The target is the calcium binding protein CcbP from Anabaena.

Target sequence: MSDMELDEVRENRIKNEIIVDAMDKEDRAMGWYYYLDECLNFPFNAKWTKKGRKGTTPKEKVVEVLGMATEEECLRDMVVEVVEVDGSDEDVFTAKLSELQVLETDEETMEALADWYYWLGRGYKF

Starting antibody Fv, numbered sequentially along each chain: VH: QVQLQQPGTELVNPGASLKMSCKTSGYTFTLYKIHWVKQTPGQGLEWIGAIRGGSGSTSYSQKFKGKATLTTDTSSSTAYMQLSSLTSEDSAVYYCARLYGGAFAYWGQGTSVTVSS VL: QIVLTQSPSSLAVSVGEKVTLSCKSSQSLFSRYHKGNALAWYQQKSGRSPKLLLHWASTRYSGVPDRFTGSGSGTDFTLTISSVKAEDLAVYYCQQGLEEPYTFGGGTKLEIK

Computed backbone of the complex, before any changes:
Amino acid sequence: MSDMELDEVRENRIKNEIIVDAMDKEDRAMGWYYYLDECLNFPFNAKWTKKGRKGTTPKEKVVEVLGMATEEECLRDMVVEVVEVDGSDEDVFTAKLSELQVLETDEETMEALADWYYWLGRGYKF
Amino acid sequence: QVQLQQPGTELVNPGASLKMSCKTSGYTFTLYKIHWVKQTPGQGLEWIGAIRGGSGSTSYSQKFKGKATLTTDTSSSTAYMQLSSLTSEDSAVYYCARLYGGAFAYWGQGTSVTVSS
Amino acid sequence: QIVLTQSPSSLAVSVGEKVTLSCKSSQSLFSRYHKGNALAWYQQKSGRSPKLLLHWASTRYSGVPDRFTGSGSGTDFTLTISSVKAEDLAVYYCQQGLEEPYTFGGGTKLEIK
């Protein structure tokens, strides 16, 4: 999926601010980690789509996103801690941001998520 | 406004250690690295190393490994550089700086270090 | 590490003259990740911190007058001051931001006749 249109505002934010300090894969991941940890206003609700087996309907659940996972868990992807909205608060688990579709939340959170989804949609890698 | 504040002058004895501060404001300290740069009249500007505010992860120029140690205090949004075993060759102006867009857009006013001979 | 060579080492010009400063890199400064050349120019006046003029080779930093322009790519870069003012008395440095250790050129001292 590299049909995401070029967005100069997001390109500039990414290169001049989000990954400005990055020299290698780990630095790029940490640039994104701290940006998202700061700019996402937790908690917020999202649809979590778990891919099923080939030929089956994907499962969708509403989850509450509680925060970023640990730095170590985010070295290769941006991972968050979530809980099912109708589930037990004790059932916290992790999900990739790529598995989430954010529901309505504040503009700062939406903008930061849009930056991450733009990065993924452009096919950029750490 | 992004500001990096450094003490202006340090006079120190040979063989001593010196820990200098870079107090930041106007941005979220954990999002960025603080870089350190040495300036001397004969050698110009030299990058020393950097420390990420959030993780405390460091990198150093090979020349400054064993000489400089970078630390942070996130509760005060302050980065520190300690110089060890000072000699007259360590006399210089030391800047802290932060990147924007691949370049050092924000500089402290510099700490002028004089090691008495 | 990447070596940056600036020329001339110094020059003196009159107010209103055009000035061209050169910075040559020992290797290409093009970043595939950022799709730009990681080259910056700084002005440093006596007793002051360096001040960013240009980054990405040709992008003026906020507040920098339009008489300062940057050009070049790969290994050869130029800072141009289209009409020098008295306040442009300074040393000018280039710097590569492509890889650690970040390195600076030796500087060009601009004097006003």

All structures and outcomes here are computed predictions, not laboratory measurements.

## Mutant 1

Would the VL Leu98Val mutant bind the target less well than the starting design?

Result: No, it is predicted to bind better, and it becomes the working design. This CDR-L3 position only grazes target Met23 with either side chain, so its own contacts do not explain the gain. The effect may be indirect: VL His34 gains packing against target Ile19 and a hydrogen bond to its backbone, while VL Lys35 meets target Tyr124.

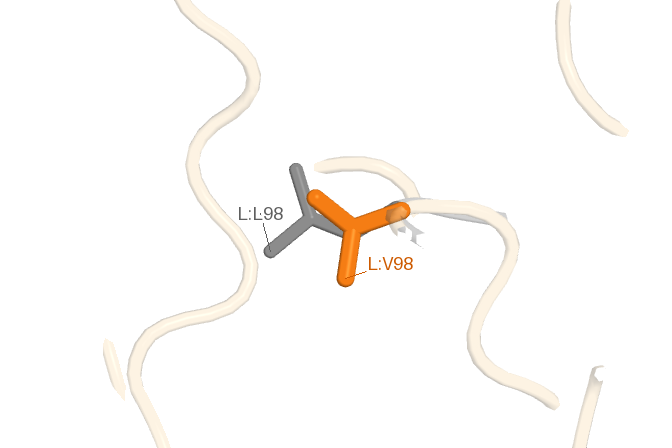
VL Leu98Val is shown with the old side chain gray and the new one orange; target residues, blue in close-ups, are too distant to appear here. Only one of the repeated predictions is pictured each time, with dashes for its possible hydrogen bonds; the text counts only contacts that most of the models share.

## Mutant 2

Do VH Thr30Met and VH Arg52Met together improve complementarity with the target?

Result: No, predicted binding worsens greatly, and both are discarded. VH Arg52 in CDR-H2 forms a salt bridge with target Asp27 and lies against target Met30 and Tyr34. Methionine keeps only the Tyr34 contact, while VH position 30 skims that tyrosine before and after. VH Lys33 also loses its bridge to Asp27, and VL Lys35 leaves target Tyr124. Depriving the aspartate of its positive partners is the likely cost, though neither change is tested alone.

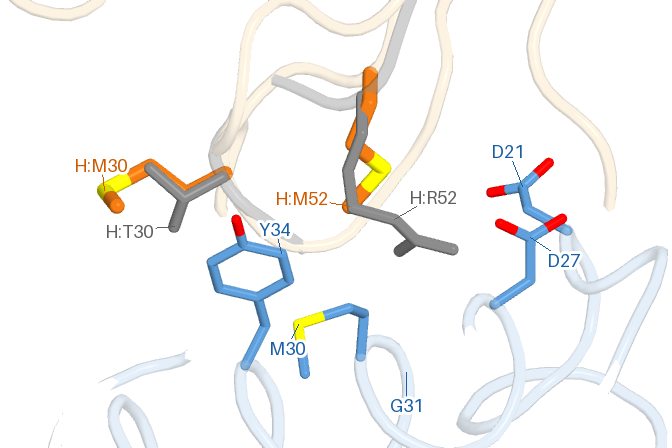
VH Thr30Met and VH Arg52Met are shown with target Asp21, Asp27, Met30, Gly31 and Tyr34.

## Mutant 3

What verdict would you give VH Tyr32Asn for binding the target?

Result: Unfavourable; modelled binding goes down, so tyrosine stays. Its ring in CDR-H1 rests against target Glu17 and Val20. The smaller asparagine trades that packing for a hydrogen bond to target Asp21, which apparently does not repay the lost surface.

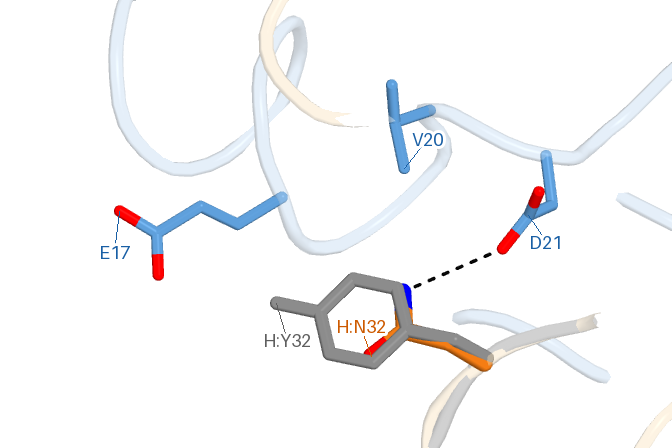
VH Tyr32Asn is shown with target Glu17, Val20 and Asp21.

## Mutant 4

What would you expect if VH Lys33Thr were applied to the working design?

Result: Expect much weaker binding; the change is dropped. VH Lys33 packs against target Asp21, shares backbone-mediated hydrogen bonds with it, and forms a salt bridge with target Asp27. The mutant cannot be placed reliably on the target, so its contacts are unknown. Short, neutral threonine probably cannot span both aspartates.

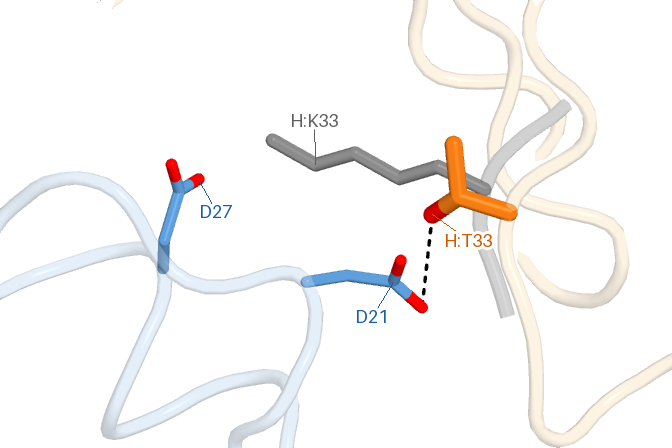
VH Lys33Thr is shown with target Asp21 and Asp27.

## Mutant 5

What, if anything, would you expect VH Leu31Arg with VL Glu99Gln to do to binding strength?

Result: They are predicted to strengthen it, and both join the working design. VH Leu31 lies against target Tyr34 and Glu38. Arginine keeps that packing, reaches target Tyr35 and adds a salt bridge to Glu38; VH Thr30 also settles against Tyr34. A long side chain with a positive tip seems well matched to this aromatic and acidic patch. VL position 99 only brushes target Met23 either way, but this pair alone cannot apportion the credit.

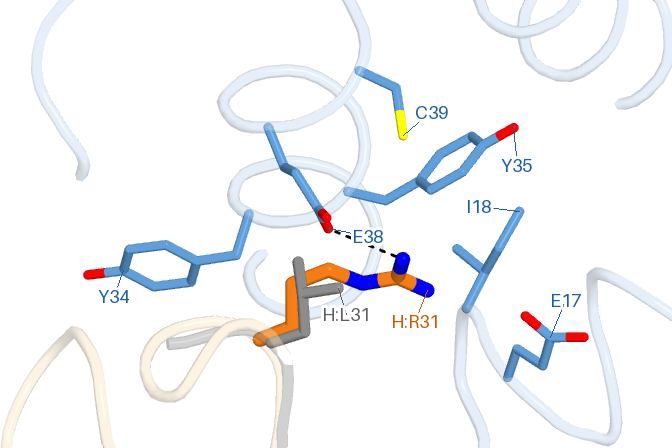
VH Leu31Arg is shown with target residues including Glu17, Tyr34, Tyr35 and Glu38.

## Mutant 6

Does VH Arg31Leu make the working design a weaker binder?

Result: Yes, much weaker by prediction, so arginine stays. Leucine still touches target Tyr34 and Glu38, but the salt bridge and the contact with target Tyr35 vanish, as does the packing of VH Thr30 against Tyr34. Because VL Gln99 remains, this reversal isolates the value of VH Arg31.

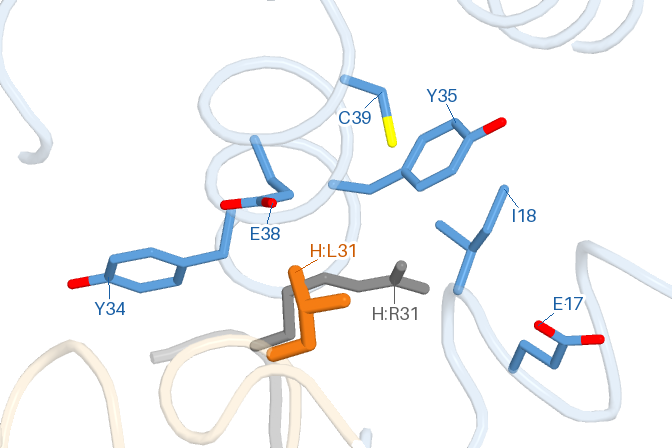
VH Arg31Leu is shown with target residues including Glu17, Tyr34, Tyr35 and Glu38.

## Mutant 7

Would the VH Gly102Tyr mutant bind less well than the working design?

Result: No, it is modelled to bind better and is carried forward. Glycine at this CDR-H3 position scarcely reaches target Val20. Tyrosine lies along the target loop from Val20 to Met23, with a backbone-to-backbone hydrogen bond to Val20 and a hydrogen bond to the Ala22 backbone.

Elsewhere, VH His35 gains packing against target Asp21, and VH Arg52 and VL Tyr33 bond to the backbones of target Asp27 and Lys125, respectively. VH Lys33 loses its hydrogen bonds with Asp21, and VH Thr30 its packing against target Tyr34. Covering the loop appears to outweigh those losses.

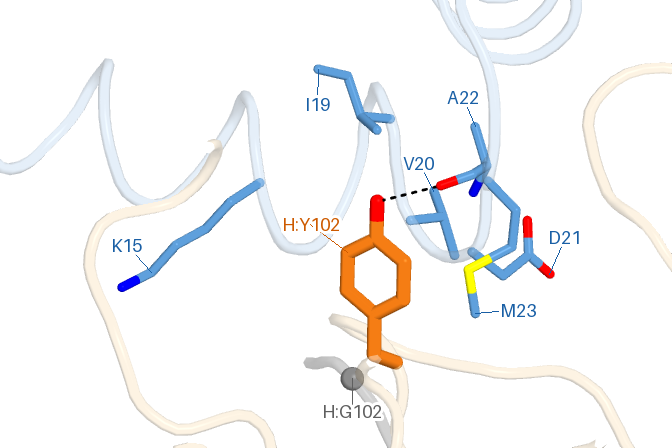
VH Gly102Tyr is shown with target Lys15 and Ile19 through Met23.

## Mutant 8

Do VH Tyr100Arg and VH Tyr102Lys together improve the fit at the interface?

Result: No, computed binding worsens sharply, and both tyrosines stay. VH Tyr100 rests against target Asn16 and Glu17, while VH Tyr102 covers target Val20 to Met23. No dependable bound arrangement emerges for the mutant. Positive charge seems a poor substitute for ring packing here, despite the nearby acids, though either change could be responsible.

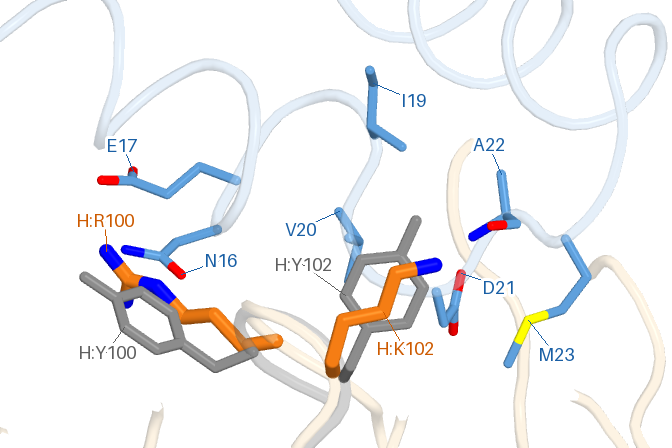
VH Tyr100Arg and VH Tyr102Lys are laid onto the earlier design's pose, with target Asn16, Glu17 and Ile19 through Met23.

## Mutant 9

What verdict would you give VL Trp56His?

Result: Strongly unfavourable; predicted binding falls, and the change is rejected. Tryptophan in CDR-L2 lies against target Lys15 and hydrogen-bonds to target Asn16. Histidine keeps only the Lys15 contact, and VH Gly101 loses its backbone bond to Asn16 too. VH His35 and VH Arg52 also lose contacts, while VH Thr30 and VH Lys33 regain some. The smaller ring may support this part of the interface less well.

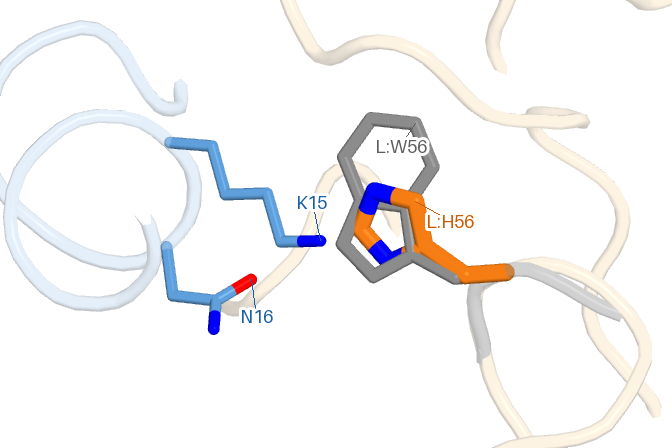
VL Trp56His is shown with target Lys15 and Asn16.

## Mutant 10

What would you expect if VH Arg52Lys and VH Tyr102Arg were applied together?

Result: Expect far weaker binding; neither is kept. VH Lys52 preserves the salt bridge to target Asp27 but loses the bond to its backbone and the packing against target Met30 and Tyr34. VH Arg102 holds only Val20 of the target loop. The binder shifts, breaking the links from VH Arg31, VH Lys33 and VH His35 to target Glu17, Asp27 and Asp21, respectively. Side-chain shape probably matters as well as charge, but the two changes cannot be separated.

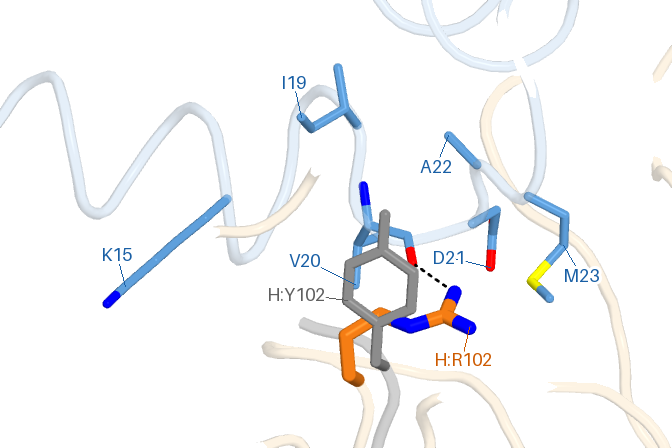
VH Tyr102Arg is shown with target Lys15 and Ile19 through Met23.

## Mutant 11

What, if anything, would VH Thr28Arg do to binding strength?

Result: Probably nothing; predicted binding is about the same, and threonine stays. VH Thr28 touches and hydrogen-bonds to target Glu38, whereas arginine only touches it. No salt bridge forms, perhaps because VH Arg31 already pairs with that glutamate.

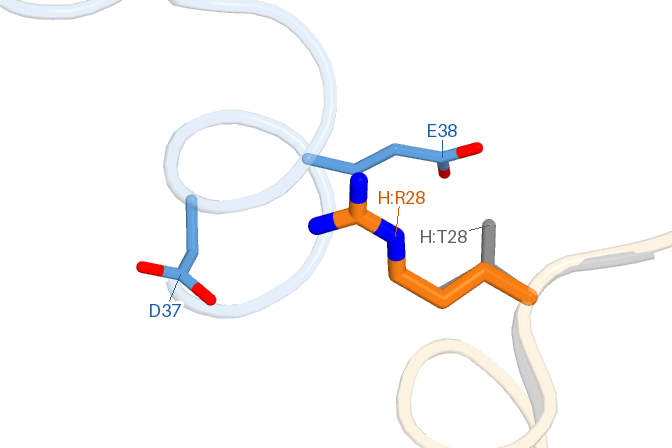
VH Thr28Arg is shown with target Asp37 and Glu38.

## Mutant 12

Do VH Tyr32Thr and VH Leu99Ile make this a weaker binder?

Result: Yes, far weaker in the prediction, and both are discarded. VH Tyr32 rests against target Val20, while threonine makes no lasting target contact. VH Ile99 keeps leucine's contact with target Asp21 and adds Val20. VH Lys33 and VH Tyr102 gain bonds to the target backbone, but VH His35 loses its packing against Asp21. Loss of the ring is a plausible cause, as with VH Tyr32Asn, although isoleucine's different branching may contribute.

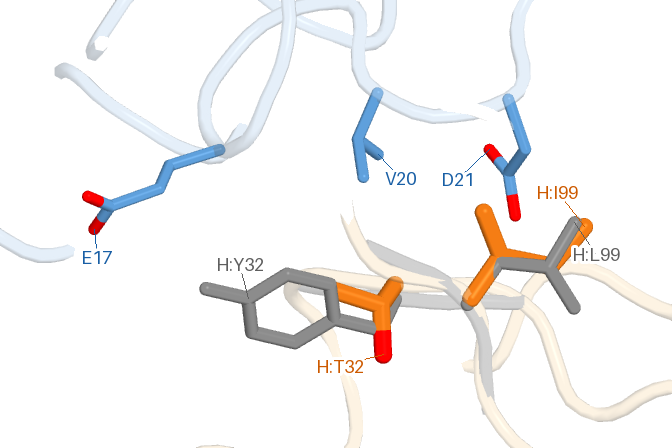
VH Tyr32Thr and VH Leu99Ile are shown with target Glu17, Val20 and Asp21.

## Mutant 13

Would the VH Lys33Tyr mutant bind less well than the working design?

Result: No, it is predicted to bind about as well, and lysine is retained. Tyrosine keeps the packing against target Asp21 and replaces the salt bridge to target Asp27 with a hydrogen bond and packing. Set beside VH Lys33Thr, this suggests that reaching both aspartates matters more than carrying a charge.

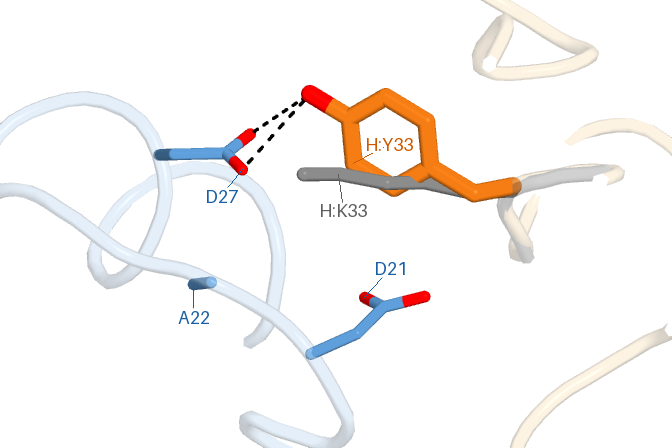
VH Lys33Tyr is shown with target Asp21, Ala22 and Asp27.

## Mutant 14

Does VL Trp56Tyr improve complementarity with the target?

Result: No, modelled binding worsens greatly, so tryptophan stays. Tyrosine also lies against target Lys15 and bonds to target Asn16, so the local contacts do not explain the drop. Farther away, VH Lys33 and VH Tyr102 gain hydrogen bonds, but VH His35, VH Arg52 and VH Tyr102 lose some contact with target Asp21, Asp27 and Val20, respectively. Since histidine fares poorly too, tryptophan's larger ring system may help seat the whole binder.

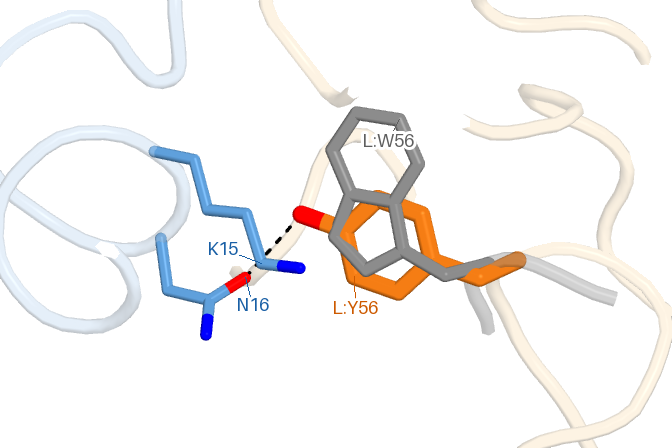
VL Trp56Tyr is shown with target Lys15 and Asn16.

## Mutant 15

What verdict would you give VL Val98Leu?

Result: Neutral; predicted binding is essentially flat, and valine stays. Both residues only graze target Met23, though VH Lys33 regains a bond to the backbone of target Asp21. Valine's earlier advantage is no longer evident, suggesting that it depends on the rest of the design.

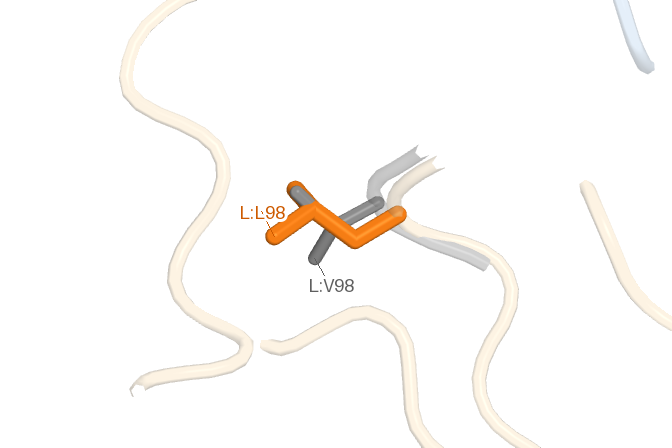
VL Val98Leu is shown with no target residue near enough to draw.

## Mutant 16

What would you expect if VH Leu99Tyr were applied to the working design?

Result: Expect much weaker binding; leucine is kept. Leucine in CDR-H3 touches target Asp21, and tyrosine adds target Val20. VH Thr30, VH Lys33 and VH Tyr102 gain contacts as well. However, VH His35 loses its packing against Asp21, VH Arg52 its bond to the backbone of target Asp27, and VH Tyr102 its packing against target Ala22. The bulkier ring may crowd its neighbours.

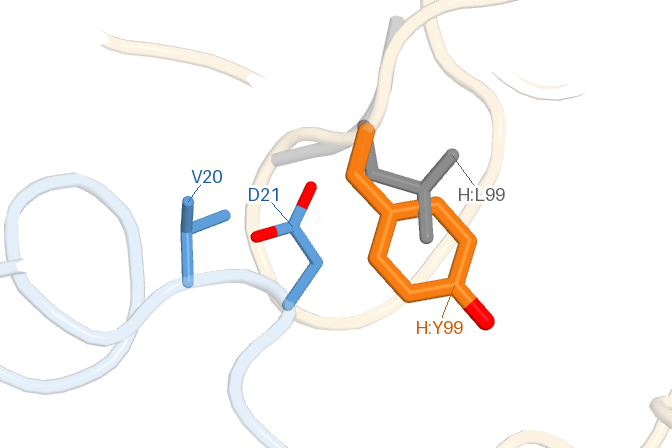
VH Leu99Tyr is shown with target Val20 and Asp21.

## What this target wants

The best design is mutant 7, predicted to bind far better than the start, with a confidently modelled interface. It carries VH Leu31Arg, VH Gly102Tyr, VL Leu98Val and VL Glu99Gln.

Final sequence: VH: QVQLQQPGTELVNPGASLKMSCKTSGYTFTRYKIHWVKQTPGQGLEWIGAIRGGSGSTSYSQKFKGKATLTTDTSSSTAYMQLSSLTSEDSAVYYCARLYGYAFAYWGQGTSVTVSS VL: QIVLTQSPSSLAVSVGEKVTLSCKSSQSLFSRYHKGNALAWYQQKSGRSPKLLLHWASTRYSGVPDRFTGSGSGTDFTLTISSVKAEDLAVYYCQQGVQEPYTFGGGTKLEIK

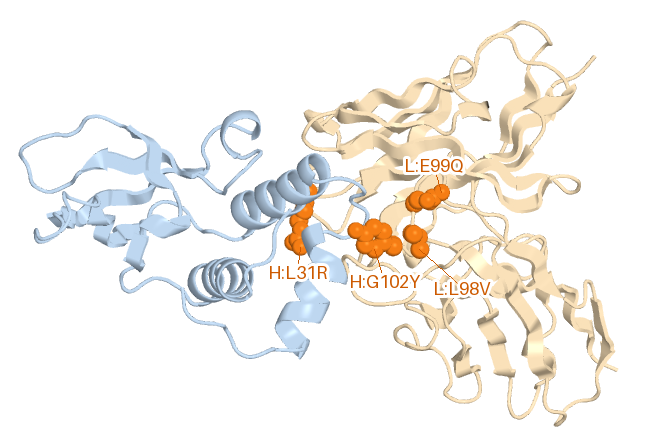
The final complex shows the target in pale blue, the binder in pale orange and the side chains that differ from the start as orange spheres.

The predictions favour long side chains that combine packing with polar bonds to the target's acids: VH Arg31 at target Tyr34, Tyr35 and Glu38, and probably VH Arg52 at target Asp27. At VH position 33, either lysine or tyrosine spans target Asp21 and Asp27.

They also favour aromatic rings along target Lys15 to Met23: VH Tyr102 over the loop, VH Tyr32 against Val20, VL Trp56 at Lys15 and Asn16, and possibly VH Tyr100, which is changed only in a pair. VH position 28 and VL position 98 tolerate the alternatives tried in the final design.

The predictions argue against shortening VH positions 32 or 33, putting smaller rings in place of VL Trp56, enlarging VH Leu99 to tyrosine, or exchanging the CDR-H3 tyrosines at the interface for positive residues simply because the target is acidic.